A phenylalanine supplied the only aromatic ring in a mostly helical site on the target, glutamyl-tRNA amidotransferase from Candidatus Magasanikbacteria.

Target sequence: MNIIQQIESDVADAMKQHEEVRLSTLRLVRAAIKNQEIEQRAKGDVDLAQLAIAVLKRHVKQTQEAIEDFKKGNRTDLVARAEQEIAVMQSYLPAELSDAEISVIVDDVFAGLGDTPHQGKAIGEVMKKIAGRADGARVRNLVELRLKKV

Starting minibinder, 92 residues: DEDEDEDLSEEEEEARTRFYEERLFELIDLLMLTAASVKDPKFKRELEKLALKIRYKLYAASYSAKDARKLYKKFEKQVEKLLRRIRRAESR

Structure prediction before any mutation:
Amino acid sequence: MNIIQQIESDVADAMKQHEEVRLSTLRLVRAAIKNQEIEQRAKGDVDLAQLAIAVLKRHVKQTQEAIEDFKKGNRTDLVARAEQEIAVMQSYLPAELSDAEISVIVDDVFAGLGDTPHQGKAIGEVMKKIAGRADGARVRNLVELRLKKV
Amino acid sequence: DEDEDEDLSEEEEEARTRFYEERLFELIDLLMLTAASVKDPKFKRELEKLALKIRYKLYAASYSAKDARKLYKKFEKQVEKLLRRIRRAESR
């Protein structure tokens, strides 16, 4: 079941369960994905799964930025709603690893390589373990920092 | 005549902002509920696009008490016009 089919199923479930914020969030995200699909198909082929991920990430970022302003205004009601919306959208996204989590993986890779500090091999092994949950530039930076400690 | 009370206290301005923000969320919900029930897919898309635009403006970092009131008045008119067009087109 692809991400679009999961969202459609979850709209129906949210309606049945009377989950108002979840339903509202899913309807808006579904509409945003459809609007972006129409624009992109005018330009060529569309990978709907990647498009849906991009739309979700953009909406999460926008909502996270709004939370910072809501906190400054002491608007705990809007913060709570926005956090629920983010949780809904993030459930469809791959979990991104923190720098600390990446560093643990880097340390594990270095332990497996013995004391051989080959940057390219280390990066390659870390990228395998990351499985797309972190940007390659972040991984390279953290591997470089680990190598400099030697 | 309420527009002539321009020197509201900070507490009253905060309450006014919250009032109009709640009204903007209600407009979003109304648009999306209506989009689920309209027959013409062009109207469904118009309703959805307007709801997304309102959410974007509501969540933008630049609004203030004056902006929340202005945003609501502006979008209320747009919503009213769109709903009137839909009612006329689908009343047959």

The binder's first helix ran past target Arg75, Leu78 and Leu28, while its second reached from target Ile38 to Glu85 and that ring, Phe70. All mutations were in the binder. Every structure and binding outcome was a computational estimate, and none was measured.

Due to M32L+Y63F, the predicted interaction was severely undermined. In the starting design, binder Met32 lay against target Arg27 and Leu28, and binder Tyr63 against target Phe70. The variant could not be placed reliably, so the branched leucine and the missing hydroxyl were both suspects.

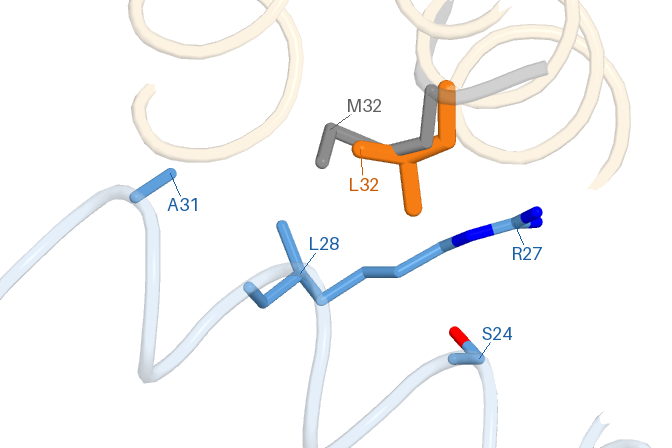
M32L overlaid on the starting pose, with the old side chain gray, the new one orange, and target Ser24, Arg27, Leu28 and Ala31 blue. These views use one predicted model apiece and draw its polar contacts as dashes; only those that persist from model to model count as bonds in the text.

R18K+M32A probably left the binder holding the target far less tightly, according to the prediction. Binder Arg18 had rested against target Arg75 despite their like charges. Alanine would remove most of binder Met32's packing surface, a plausible cost, but no dependable pose emerged to check this.

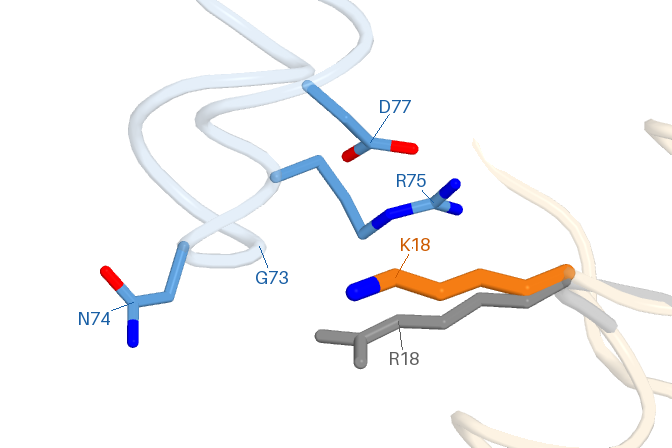
R18K overlaid on the starting pose near target Arg75 and Asp77.

The Y59R variant's predicted grip was far looser than before. Binder Tyr59 had nestled among target Thr63, Ala66, Phe70 and Glu85, hydrogen-bonding to the glutamate. Arginine could in principle pair with that acid, yet the complex became uncertain, suggesting that a charge could not stand in for the ring.

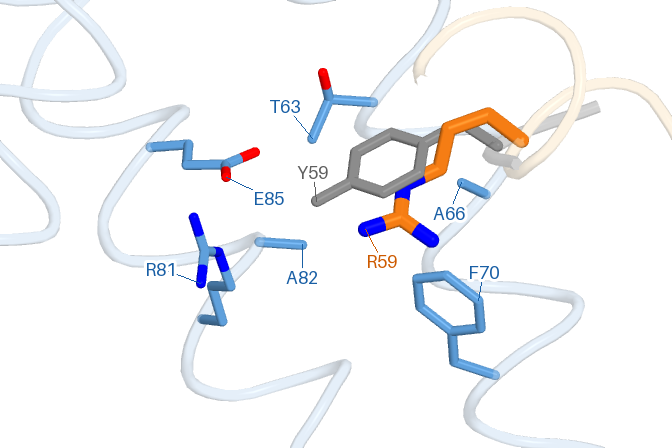
Y59R overlaid on the starting pose among target Thr63, Ala66, Phe70 and Glu85.

With E21R+Y59L, the computed interaction was greatly weakened, and no clear binding mode remained. Binder Glu21 had formed a salt bridge with target Arg75, which an arginine would be expected to repel. Leucine lacked both the ring and the hydroxyl of binder Tyr59. Either mutation could have been responsible.

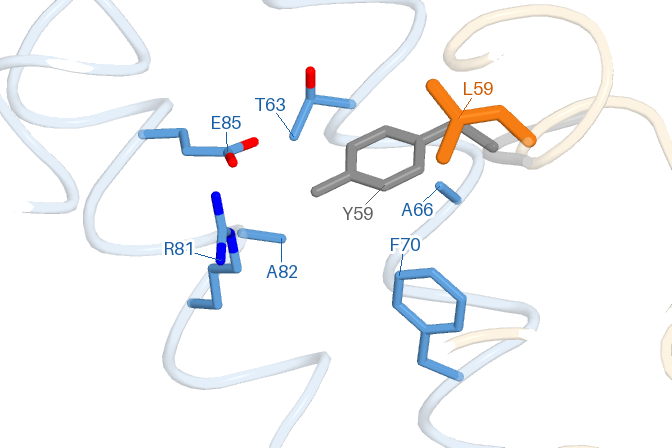
Y59L overlaid on the starting pose beside target Ala66, Phe70 and Glu85.

R18N+R55K was predicted to leave the binder attached much less tightly. Binder Arg18 had touched target Arg75, while binder Arg55 had hydrogen-bonded to target Thr63 and paired with target Glu85. Without a trustworthy pose, the loss could not be assigned to either mutation.

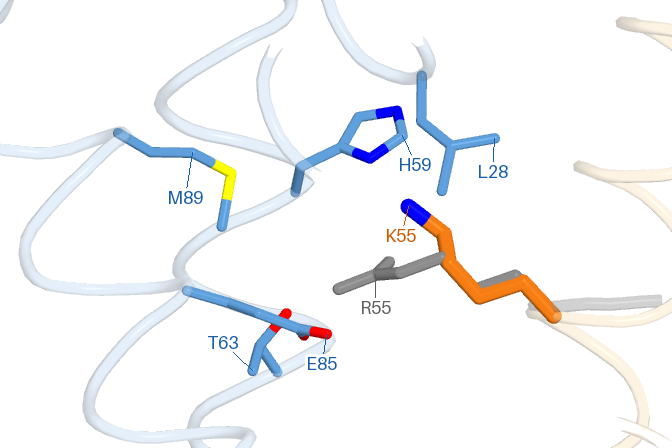
R55K overlaid on the starting pose near target Leu28, Thr63 and Glu85.

The L52F+R55F variant's modelled hold was much looser than the starting design's. Binder Leu52 had fitted against target Leu28, Ala31 and Ala32, where a phenyl ring may have been too bulky. The other phenylalanine could not reproduce binder Arg55's polar bonds. The new contacts remained unresolved.

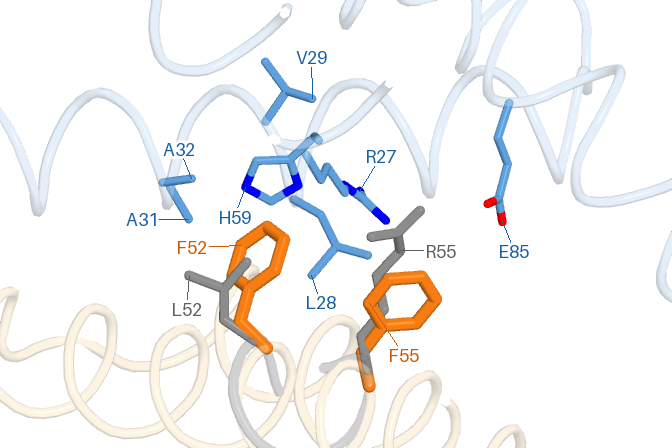
L52F+R55F overlaid on the starting pose near target Leu28, Ala31, Ala32 and Glu85.

Owing to R18Q+E21Q, the predicted interaction was undermined, though less severely, and the binder's placement became unclear. Both binder positions had faced target Arg75, so neutralizing them would remove a repulsion and a salt bridge together. Perhaps the bridge mattered more.

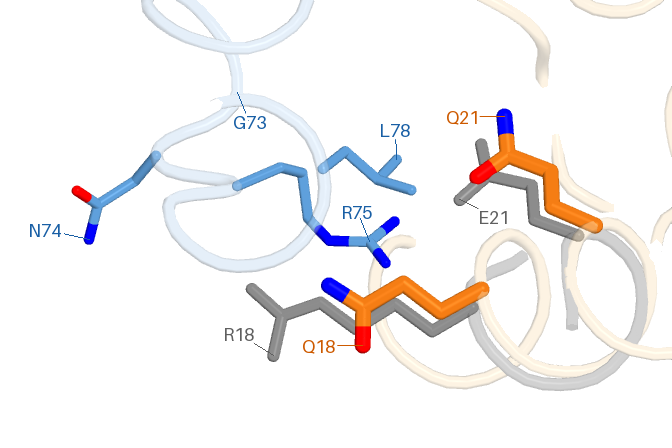
R18Q+E21Q overlaid on the starting pose beside target Arg75 and Leu78.

L30K+E46K was expected to make the binder bind more tightly, and the variant became the current lead. Neither position touched the target consistently before or after, but binder Asp29 gained a hydrogen bond to target Ser24. The added positive charge may have acted indirectly, although neither lysine was tested alone.

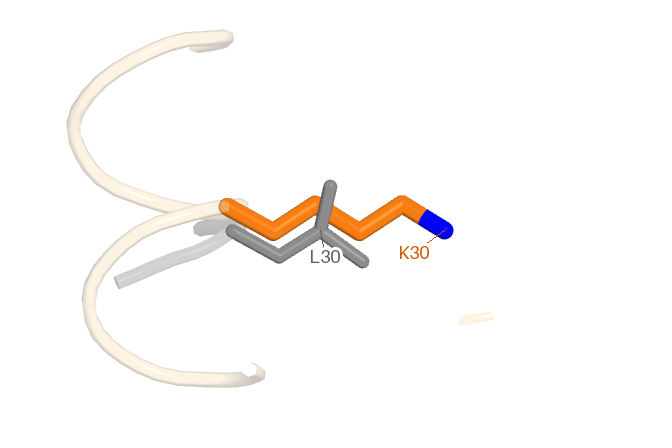
L30K, with no target residue near enough to be drawn.

The R45K variant's computed grip was far looser than the current lead's. Binder Arg45 had leaned on target Ile38, and with lysine no credible complex formed. Since the charge was unchanged, arginine's longer reach or flat guanidinium group seemed to matter.

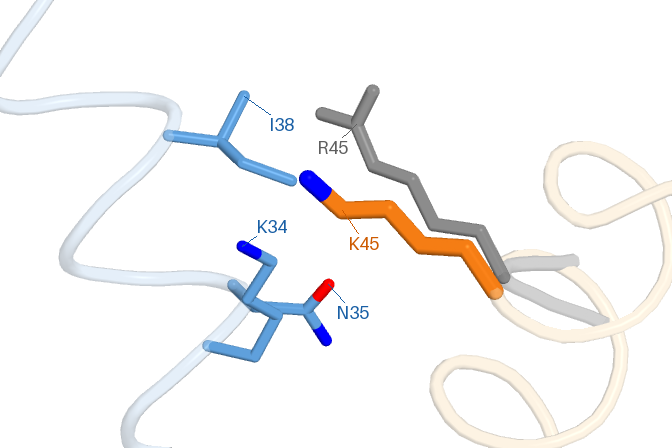
R45K overlaid on the earlier pose near target Lys34, Asn35 and Ile38.

Due to L33Q+R84K, the predicted interaction was reinforced, and both mutations joined the current lead. Binder Leu33 had made no lasting target contact, and the glutamine only grazed target Arg27. Position 84, on the binder's third helix, stayed out of the interface. These contacts did not explain the gain.

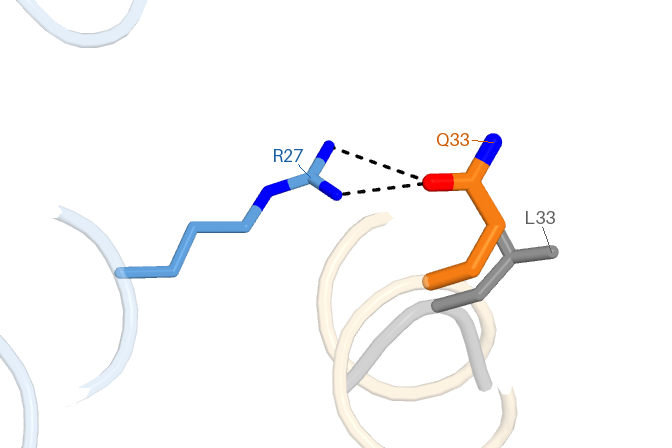
L33Q beside target Arg27.

K49R+R55H left the binder far less tightly bound in the model. Binder Lys49 had packed against target Asn35, which the arginine merely brushed. Binder His55 met target Leu28 but lacked the old bonds to target Thr63 and Glu85. Being shorter and mostly neutral, histidine was probably a poor partner for the glutamate, though both mutations may have contributed.

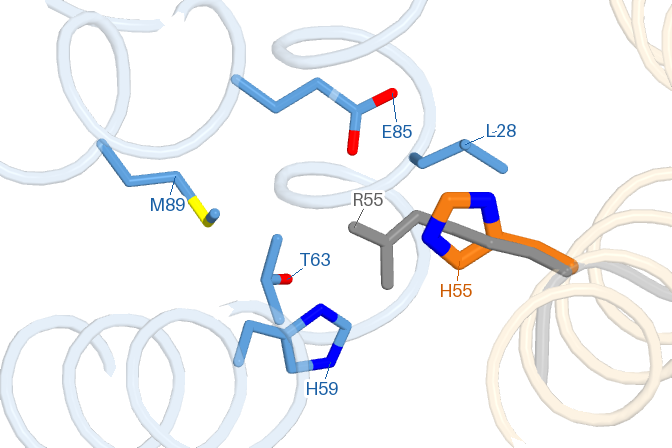
R55H among target Leu28, His59, Thr63 and Glu85.

The E21D variant's predicted grip was tighter than before, making it the current lead. Binder Asp21 preserved the salt bridge to target Arg75 and added packing against target Leu78, despite approaching the negative charge of target Asp77. The shorter acid apparently fitted this end of the site better.

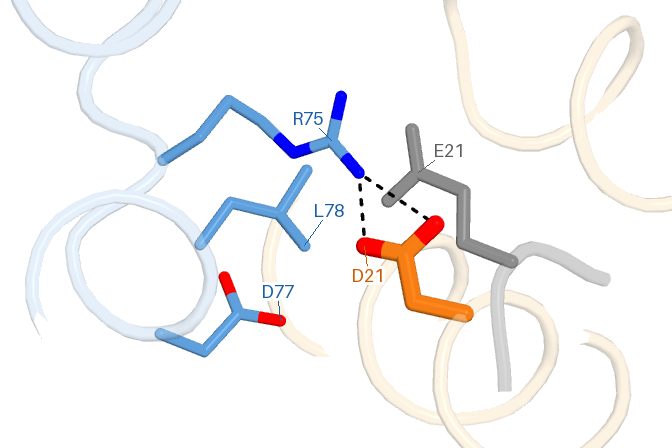
E21D beside target Arg75, Asp77 and Leu78.

With R18K+R55K, the computed interaction was strengthened, and both lysines were carried forward. Binder Arg18 by then rested on target Asp77, as did its replacement. Binder Lys55 kept the packing against target Leu28 and the salt bridge to target Glu85, but dropped the hydrogen bond to target Thr63. Binder Asp21 also lost touch with target Leu78, so the contacts offered no reason for the gain. The earlier setback with R18N+R55K may therefore have reflected the asparagine or the different background.

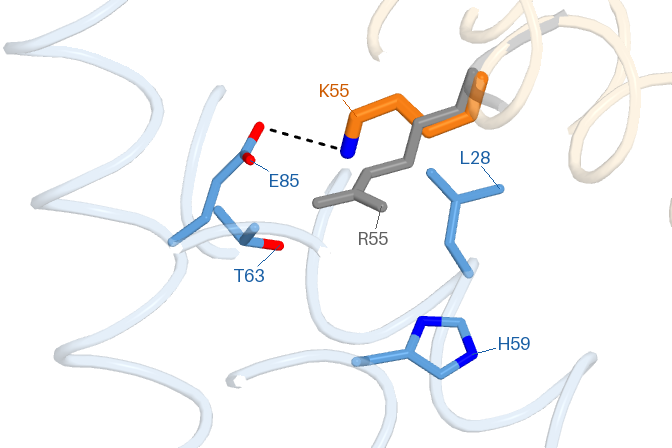
R55K among target Leu28, His59, Thr63 and Glu85.

R45K+E48V was predicted to leave the binder holding on far less tightly. Binder Lys45 lost arginine's contact with target Ile38 and scarcely reached target Asn35, while binder Val48 sat on target Ala31 as the glutamate had. Binder Lys49 and Leu52 also let go of target Asn35 and Ala31, respectively. This agreed with R45K alone and left valine's effect unknown.

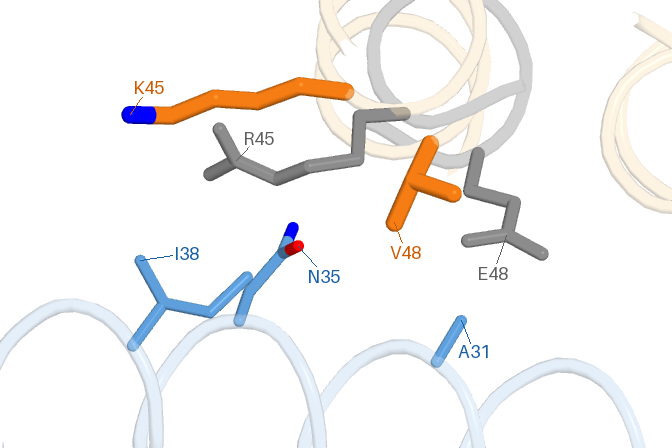
R45K+E48V near target Ala31, Asn35 and Ile38.

The M32A+Y59R variant's modelled grip was much looser than the current lead's. Binder Ala32 still touched target Arg27 but no longer target Leu28. Binder Arg59 hydrogen-bonded to target Thr63 and met target Ala66, forfeiting tyrosine's contacts with target Phe70, Ala82 and Glu85. Binder Lys18, Ile28 and Asp29 lost contacts too, while binder Gln33 settled on target Arg27 and binder Asp21 neared the like-charged target Asp77. Together, the mutations seemed to have shifted the first helix.

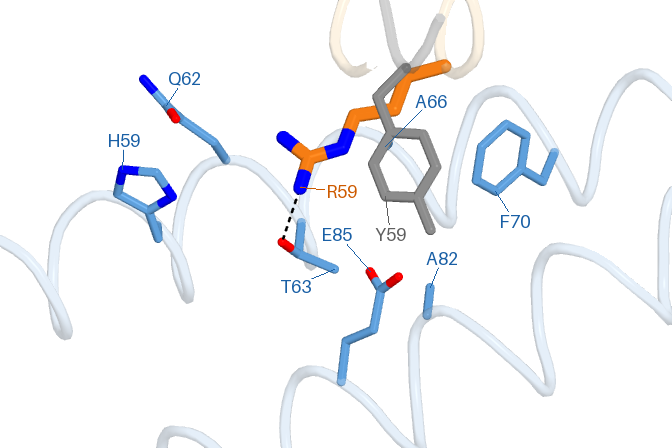
Y59R among target Thr63, Ala66, Phe70, Ala82 and Glu85.

Due to R45K+Y59R, the predicted interaction was badly undermined, and the current lead stood. The pair replaced the binder side chains resting on target Ile38 and around target Phe70, and gave no reliable pose. Each mutation had already been costly alone in an earlier design.

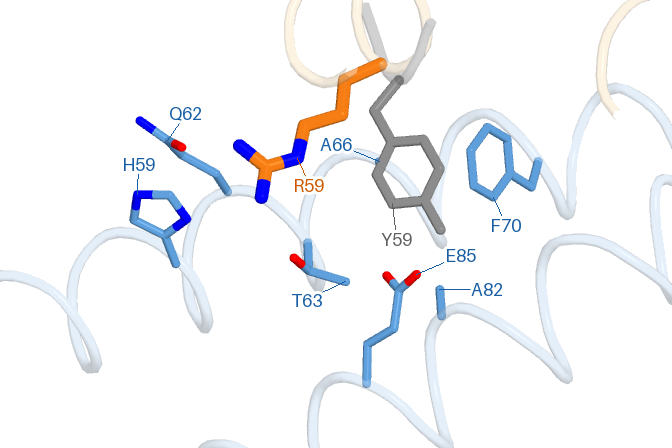
Y59R overlaid on the earlier pose near target Thr63, Phe70 and Glu85.

The best design overall carried R18K+E21D+L30K+L33Q+E46K+R55K+R84K. It was predicted to bind far better than the starting design, with a confidently modelled interface.

Final sequence: DEDEDEDLSEEEEEARTKFYDERLFELIDKLMQTAASVKDPKFKRKLEKLALKIKYKLYAASYSAKDARKLYKKFEKQVEKLLKRIRRAESR

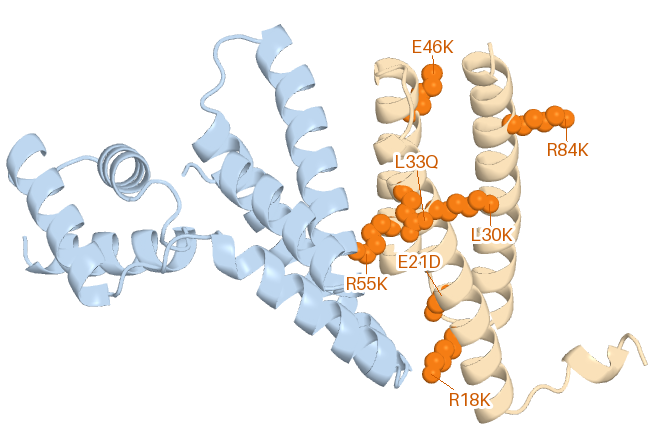
The final complex, with the target pale blue, the binder pale orange and the side chains that differ from the start as orange spheres.

The predictions favored keeping two residues on the binder's second helix: Tyr59, with its ring against target Phe70 and a hydrogen bond to target Glu85, and Arg45 against target Ile38. Between them, they favored a long, positive side chain at binder position 55 for target Glu85, with lysine serving in the final background. On the first helix, they favored an acid at position 21 facing target Arg75, preferably aspartate.

Binder Met32 and Leu52 supplied hydrophobic packing around target Leu28 and looked worth keeping, though each was only mutated alongside another position. Binder Phe25, Ile28 and Asp29 also carried contacts but were never varied. Paired mutations to lysine or glutamine outside the main interface improved predicted binding for unclear reasons. The predictions argued most clearly against arginine at binder position 59 and lysine at 45, and more tentatively against shrinking position 32, enlarging 52, or giving up either salt bridge.